A nanobody against a Burkholderiaceae metallo-endopeptidase domain

The surface this nanobody covers is a patchwork of short helical stretches and loops, with small nonpolar side chains and histidines lying among polar and charged groups. It belongs to a lysine-specific metallo-endopeptidase domain-containing protein from Burkholderiaceae, and our sequence may be just one domain of it. All structures and outcomes here are computed predictions, untested by experiment.

Target sequence: MGNQTTVAETTTNTIAGSQHFADVDLRPICENMTNPEFRAVFAKAQAKAIEKLDARVVSLQRWSQYEKDRVFKWFGRADEATRMHLLTGLTKVVKVVRSFNENNVVRTGSAADLATGCTPNPVGTDGEAAHVCAPDTATHTIAISARFCTMRPWTANADSHVSTIIHEATHFHDTMSSTDDQYTITRFLPEWGRSHPVLAINNADSIAGYVVDGD

Starting nanobody: QVQLQESGGGLVQAGSSLRLACAATGSISSIQQMGWYRQAPGKQRGMVAIILSTGGTLYADSVKGRFTISRDNAKNTVYLQMNSLKPEDTATYYCHAILRDERRYSRPGGHYWGQGTQVTVSS

Backbone model:
Amino acid sequence: MGNQTTVAETTTNTIAGSQHFADVDLRPICENMTNPEFRAVFAKAQAKAIEKLDARVVSLQRWSQYEKDRVFKWFGRADEATRMHLLTGLTKVVKVVRSFNENNVVRTGSAADLATGCTPNPVGTDGEAAHVCAPDTATHTIAISARFCTMRPWTANADSHVSTIIHEATHFHDTMSSTDDQYTITRFLPEWGRSHPVLAINNADSIAGYVVDGD
Amino acid sequence: QVQLQESGGGLVQAGSSLRLACAATGSISSIQQMGWYRQAPGKQRGMVAIILSTGGTLYADSVKGRFTISRDNAKNTVYLQMNSLKPEDTATYYCHAILRDERRYSRPGGHYWGQGTQVTVSS
């Protein structure tokens, strides 16, 4: 992996005569685009995620019959406890999504990803679009995997960059501590949620699906 | 490995209260959800109450207003305060937990069950 290049040679003020070399990870986050192209793709999806999250928070505050029906569609319950769980959780999620930037949106397996303290999953469990280390409430680092790089940017009814960003942000301990009981946003996920309200209430893709769903 | 141990069950008269406790031991820093389920003879096991790691709670309609779930994070113990008990509440009560290995980028939660504690409410 010959992707590192020395980008600076300086004498530090802490050791006379020493040279300090900054190692830059030149490996692209996505193999099919440059890092500047990835940053533009991510920023667009991030902006859309914030738009959808903000709208959902407002609708949960208003709590009209329309929003009760939408919450029931996805979670099989539309009581006050469910409303407050989603409202408080998504308010925290949007704050984290706003904080994503070039420092905490990284490549899976990079030094920054590993510094969060989680261990890579065993070989042969790949296929994820992204991951986070749920206890990482200090940096909120999201690590991008190959599937994200070929995924569609946006849709209201399937997995996308937008729903992936929301999904991962729900996992942090200081947002929703969500689980992964049922994967993949499809037209059948709401039916699963109505049949499993205890699991759906904190299932990451059910929450992301609810947020991105059409109005 | 997580082990769940229930206590507090017993035989009581209708209108009485009981407090169930479920202590989690082992790798408990990764508990994402705890709760209580119950199963009466001839019936399917059903949710009674759950508490999320964020503090949110959900209850079965049949126990709302009478039962309260709570968690002592320092002791990794979940409680079910059961007030105004009815004969219909007679069941084996099982503690349940969903765990994640926080040392891994794990998404799937592991499900763990206690052995159960009997609650019998006589009229």

Residues are numbered sequentially along each chain, with no antibody numbering scheme. At the start, the binder's CDR1 rests on target T179. CDR2 reaches target R77, A81, H85, M176, S177, V198 and I201. CDR3 meets target P135, H173 and S178, and its Y105 lies against D113 and the loops around T119 and V132. Each mutant is made from the running best, initially this starting design, and compared with it.

Our first entry is S30F, a large predicted improvement on the running best. The binder's S30, in CDR1, has no steady contact with the target, whereas F30 packs against target H173. Histidine offers a flat face that suits an aromatic neighbour, so the likely benefit is new packing where serine is too short to supply any. Hydrogen bonds also appear from binder Q32 to the target's S177 backbone and from binder S106 to target D180. We carry F30 forward.

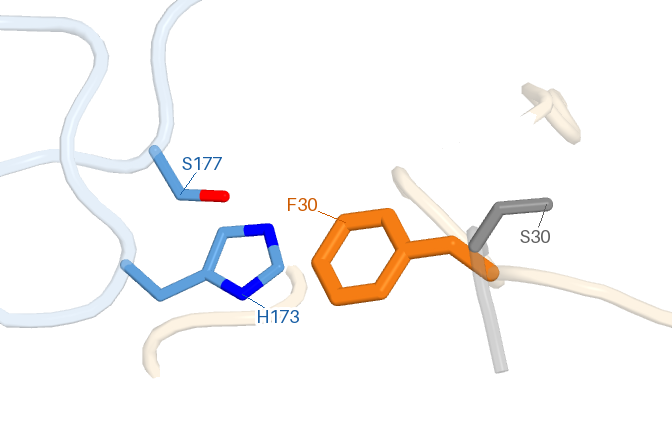
S30F beside target H173 and S177, with the old side chain gray, the new one orange and target residues blue. Each close-up shows one of several predicted models, with close polar atoms joined by dashes; only those that persist from model to model count as bonds in the text.

Let's talk about G56F. It is predicted to help binding. Glycine at this CDR2 position has no side chain and no lasting contact. Phenylalanine reaches target A81, H85 and I201, and binder L52 also settles against target N202. The ring plausibly covers a largely nonpolar patch on the target's helices. This mutant becomes the running best.

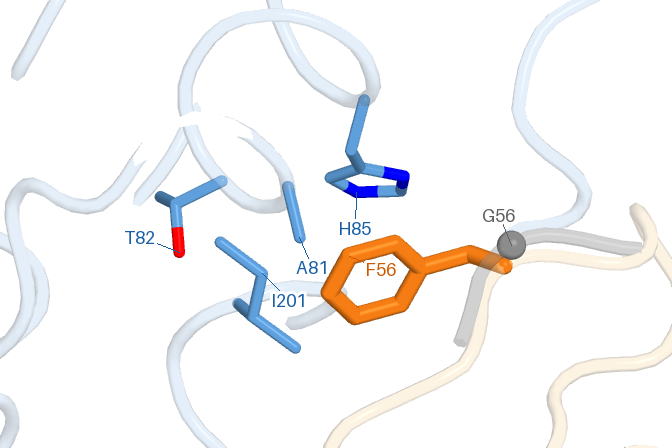
G56F with target A81, T82, H85 and I201.

For the F30N/R103K/R107V mutant, predicted binding is worse. Binder N30 trades ring packing on target H173 for a hydrogen bond. In CDR3, K103 keeps the backbone pairing with target T119, while V107 only grazes target D180, and binder P108 comes away from that residue. Losing the ring is a reasonable suspect, but three simultaneous mutations prevent a firm assignment. We keep none of them.

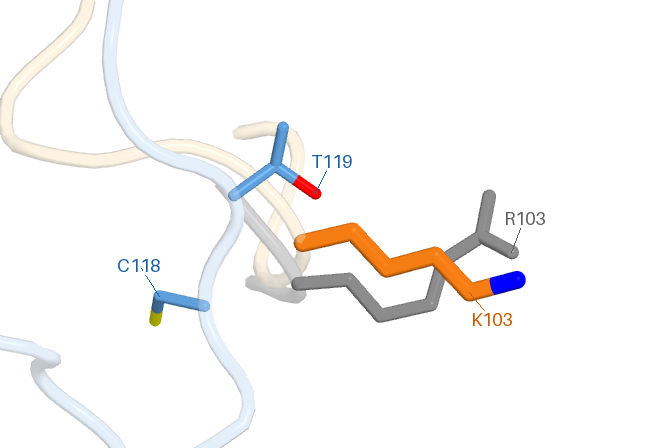
R103K with target C118 and T119.

Next comes I98S/R104W/Y105W, a large predicted regression. All three lie in the binder's CDR3. Position 98 is marginal to the interface before and after. W104 packs along target T119 to P122, which arginine only brushes. W105 stays at the tyrosine's site but loses the hydrogen bond to target D113 and the packing on V132 and C133. Two bulky neighbours may be hard to accommodate, or serine may support the loop less well than isoleucine; this mutant cannot tell us which. The running best stands.

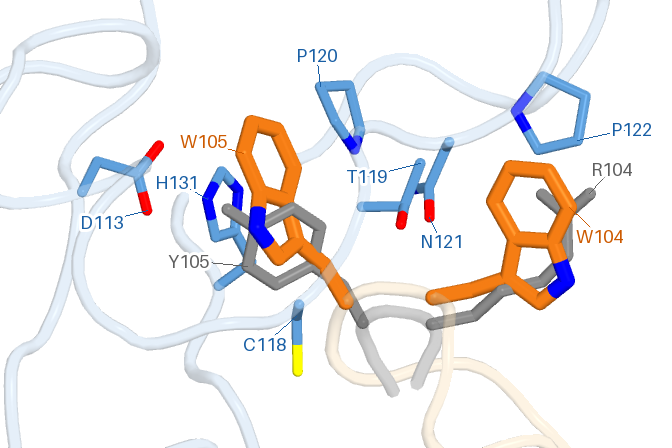
Y105W and R104W with target D113, C118 to P122, and H131.

Consider F30N/Q33A/Y59N. It is predicted to hurt binding severely. The binder can no longer be placed on the target with confidence, so there are no new contacts to interpret. Beforehand, binder F30 packs on target H173, while Q33 in CDR1 and Y59 in CDR2 just skim target V198 and R77, respectively. F30N has now appeared in two unfavorable combinations, which is suggestive without isolating it. We set this mutant aside.

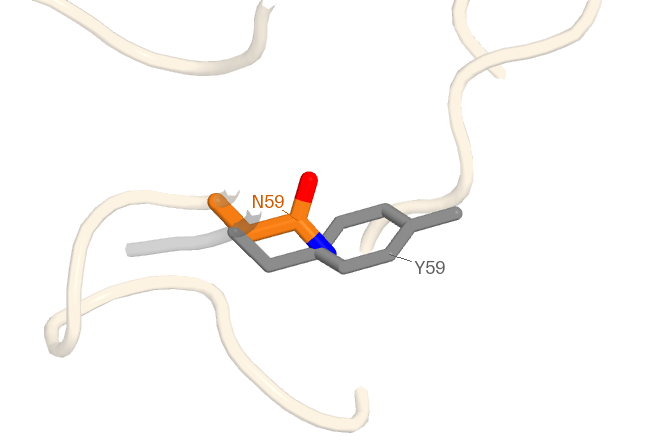
Y59N, with no target residue near enough to draw.

With R104Y, the interface is expected to bind about as before. Tyrosine packs on target T119, N121 and P122, where the binder's arginine makes only glancing contact, and neighbouring CDR3 residues pick up hydrogen bonds. The contacts do not explain why this brings no gain. Notice that a fuller interface need not score as a better design. R104 stays.

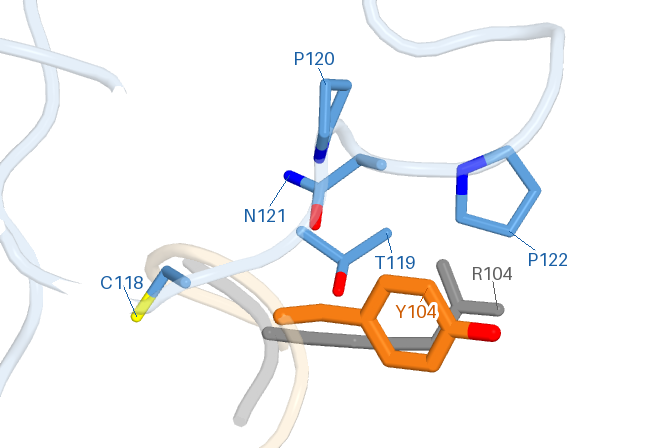
R104Y along target C118 to P122.

The entry for Q32N shows essentially no predicted change from the running best. This CDR1 side chain becomes one methylene shorter, yet its amide still hydrogen bonds to the target's S177 backbone and it still packs on T179. Either length apparently serves. Elsewhere, binder R107 gains a bond to target N121 and binder P108 leaves target D180. The mutation is not adopted here.

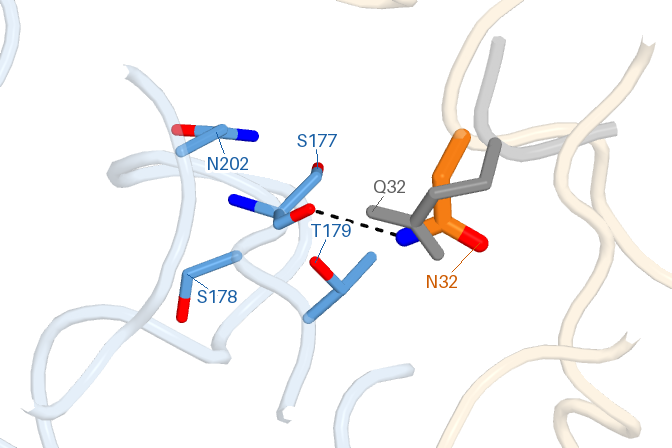
Q32N with target S177, S178, T179 and N202.

Now take S53A/E102D/R107N, which helps binding in the prediction. In CDR2, A53 gives up the serine's hydrogen bond to target S177. In CDR3, the shorter D102 loses target P135 but hydrogen bonds to H173 while still packing on it. N107 has no steady contact, replacing an arginine that was only loosely engaged. A carboxylate suits a histidine partner, and dropping a long, flexible side chain might help, but several other CDR3 contacts disappear and no mutation can take sole credit. All three enter the running best.

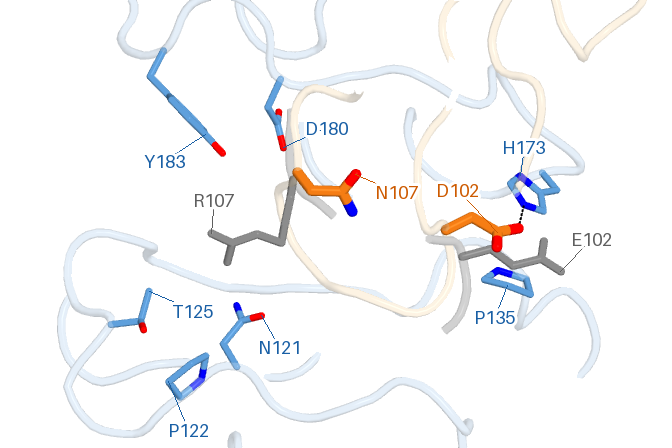
E102D and R107N with target N121, P122, P135, H173, D180 and Y183.

For Q32N/R100T/P108K, modelled binding is better. Binder N32 preserves the contacts with target S177 and T179. In CDR3, T100 and K108 only brush the target, as their predecessors do, with the lysine near target D180 and Y183. The surroundings shift: binder F30 adds target S177, Y105 bonds to the target's D113 backbone, and D102 regains target P135 but loses its hydrogen bond to H173. Since Q32N alone was neutral earlier, we might infer that the CDR3 mutations help by resettling the loop, though the direct contacts leave the gain unexplained. We carry all three forward.

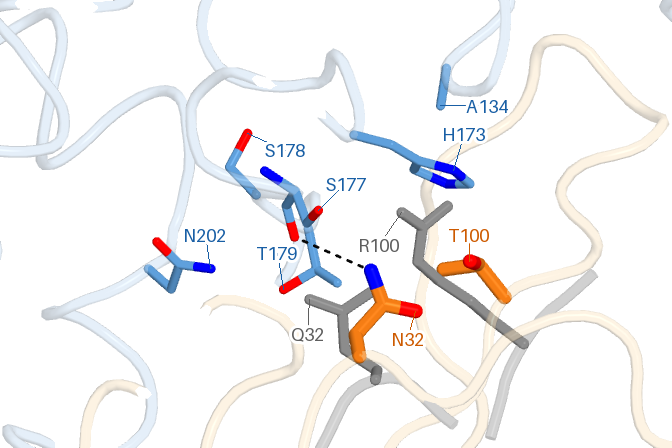
Q32N and R100T with target A134, H173, S177, S178 and T179.

Our next entry, Y105W on its own, is predicted to be about level with the running best. The binder's tyrosine hydrogen bonds to both the side chain and backbone of target D113. Tryptophan loses those bonds but occupies much the same site, adding packing on target T108 and hydrogen bonds to H131 and the T119 backbone. The exchanges seem to balance, so this mutation alone is an unlikely explanation for the earlier large regression, although the background differs. We retain Y105.

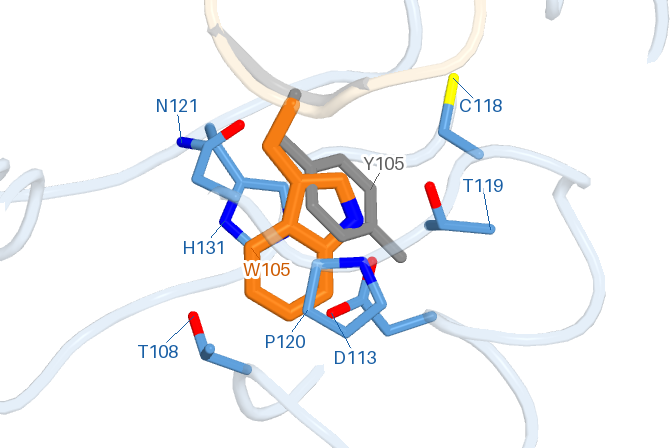
Y105W with target T108, D113, C118 to N121, and H131.

Let's turn to L58Q. It makes little difference to predicted binding. Both leucine and glutamine at this CDR2 position lie against target R77, and binder Q33 gains a hydrogen bond to the target's V198 backbone. Arginine has a hydrocarbon stem and a polar tip, which may be why either neighbour is acceptable. L58 remains.

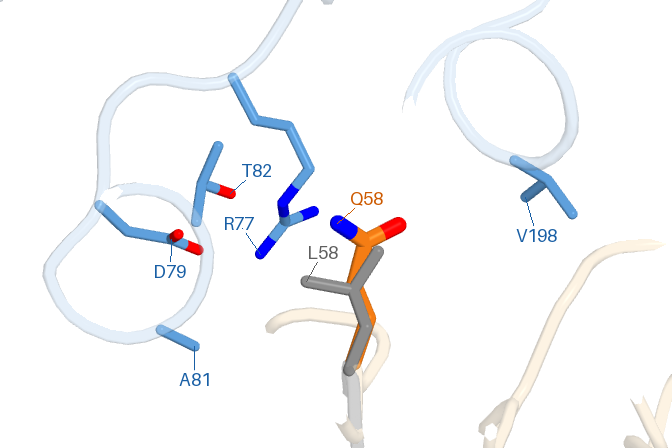
L58Q with target R77, D79, A81, T82 and V198.

For L58R/Y59H/R103K, the interface is expected to bind much as it did. Binder R58 forms hydrogen bonds to target T82 and the P197 backbone, but brings positive charge close to target R77. H59 loses the backbone bond to R77, and binder F56 slips off T82. Gains and costs may cancel. K103 maintains the pairing with target T119, as we would expect of a main-chain interaction. The running best is unchanged.

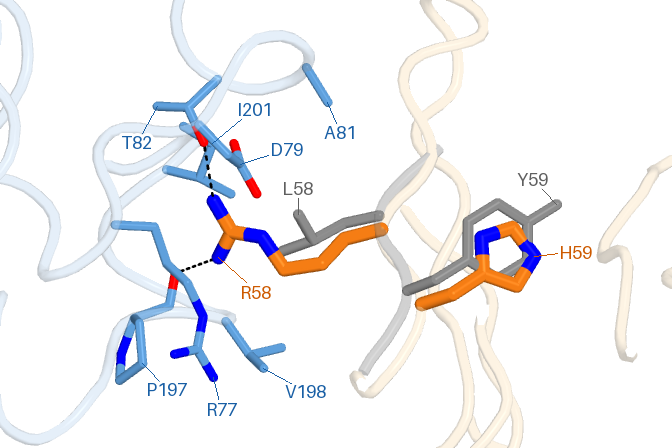
L58R and Y59H with target R77, D79, T82 and P197.

Then we have F30Y/N32D/Y105L, a predicted step back from the running best. Binder Y30 stays on target H173 and hydrogen bonds to S177. D32 loses the bond to the target's S177 backbone, perhaps because a carboxylate cannot donate one as an amide can. L105 retains much of the packing but no longer engages target D113, and it has no polar side-chain group to offer a replacement bond. Either loss could matter. None of these mutations is kept.

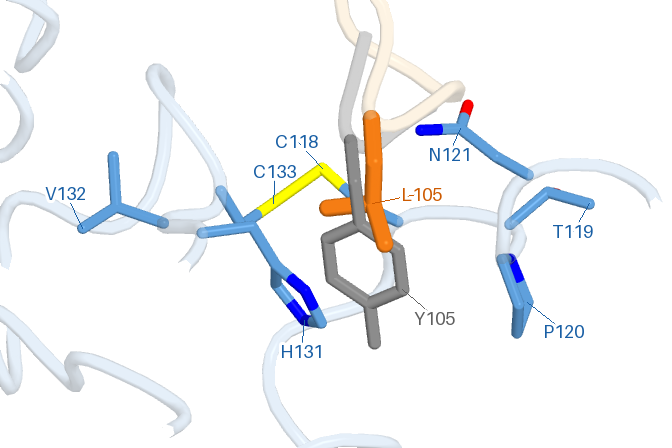
Y105L with target C118 to N121 and H131 to C133.

Consider F30L/Q33V/L58W, which is predicted to hurt binding. Binder L30 keeps target H173 but loses S177, and V33 remains peripheral. W58 packs on target A81, H85 and I201 and hydrogen bonds to T82. Meanwhile binder F56 loses T82 and I201, and framework M47 loses target V198. The tryptophan may be competing for a patch that F56 already fills, though the missing ring at position 30 could also contribute. We stay with the running best.

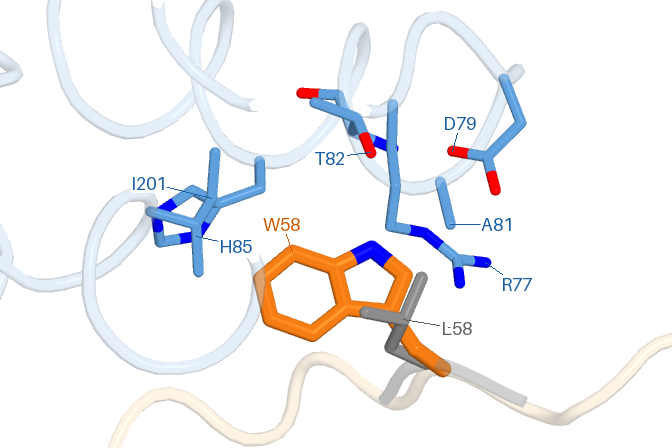
L58W with target R77, A81, T82, H85 and I201.

For the I50V mutant, modelled binding is about the same. This CDR2 residue packs on target V198 as either isoleucine or valine, so the extra carbon seems dispensable in this nonpolar contact. I50 stays.

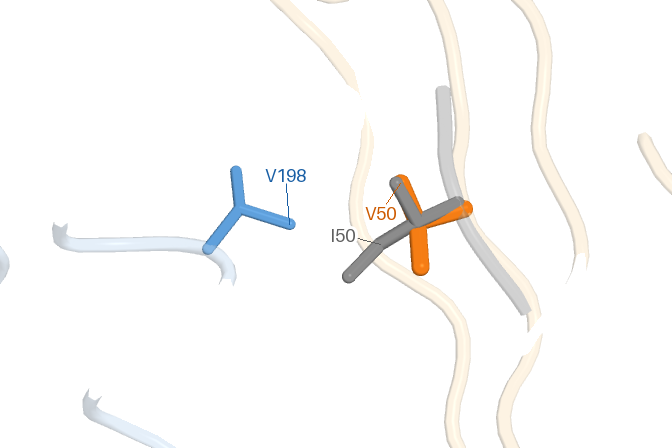
I50V beside target V198.

The entry for F30Y alone shows no clear predicted change. The binder's ring still packs on target H173 and S177, and tyrosine adds a hydrogen bond to S177. In CDR2, F56 loses target T82 and I201, while L58 moves from target R77 to A81. Both rings appear acceptable at position 30, which points toward N32D or Y105L as the cost in the earlier combination. We keep F30.

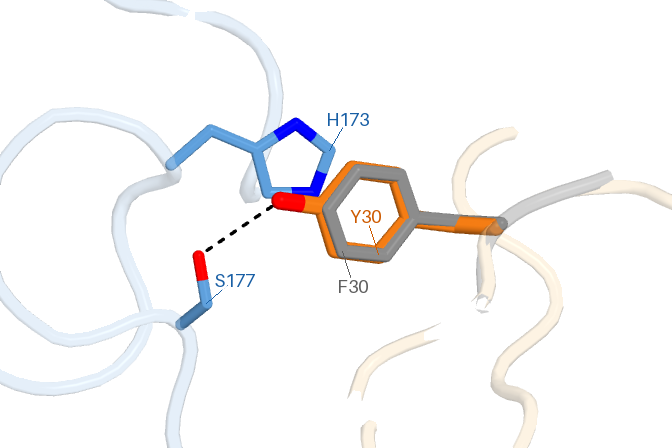
F30Y with target H173 and S177.

The overall best design therefore carries S30F/Q32N/S53A/G56F/R100T/E102D/R107N/P108K. It is predicted to bind far better than the start, with a confidently modelled interface.

Final nanobody: QVQLQESGGGLVQAGSSLRLACAATGSISFINQMGWYRQAPGKQRGMVAIILATGFTLYADSVKGRFTISRDNAKNTVYLQMNSLKPEDTATYYCHAILTDDRRYSNKGGHYWGQGTQVTVSS

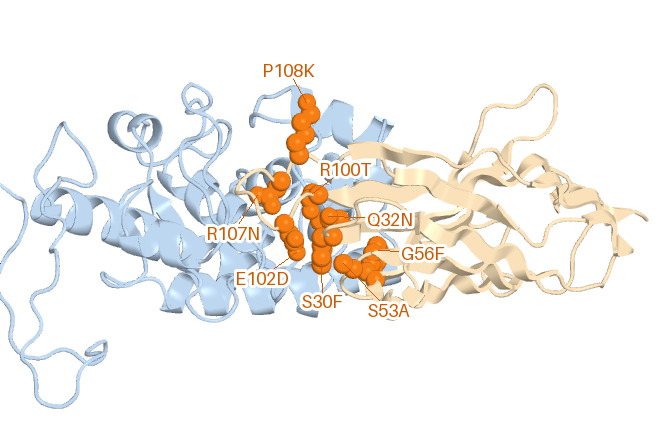
The final complex, with the target pale blue, the binder pale orange and side chains that differ from the start as orange spheres.

What does this target want from a binder? The predictions most clearly favor aromatic side chains at two binder positions: phenylalanine or tyrosine at 30, against target H173 and S177, and phenylalanine at 56, against target A81, T82, H85 and I201. They also support a large aromatic with a hydrogen-bonding group at 105, among target D113, C118 to P120 and H131, and an amide at 32 for the target's S177 backbone.

Around these, the favored design has an acidic residue at binder position 102 beside target H173, the backbone of 103 paired with target T119, and a branched nonpolar side chain at 50 on target V198. Its N107 ends up packing on target H171 and pairing with the D180 backbone, though the benefits of D102, N107, T100 and K108 are seen only in combinations.

Extra contacts from binder positions 58 and 104 bring no predicted gain. The predictions argue against giving up the rings at 30 or 105, placing an acid at 32, crowding F56 with a tryptophan at 58, or combining S98 with tryptophans at 104 and 105. Each of those warnings comes from a multiple mutant and should be weighed accordingly.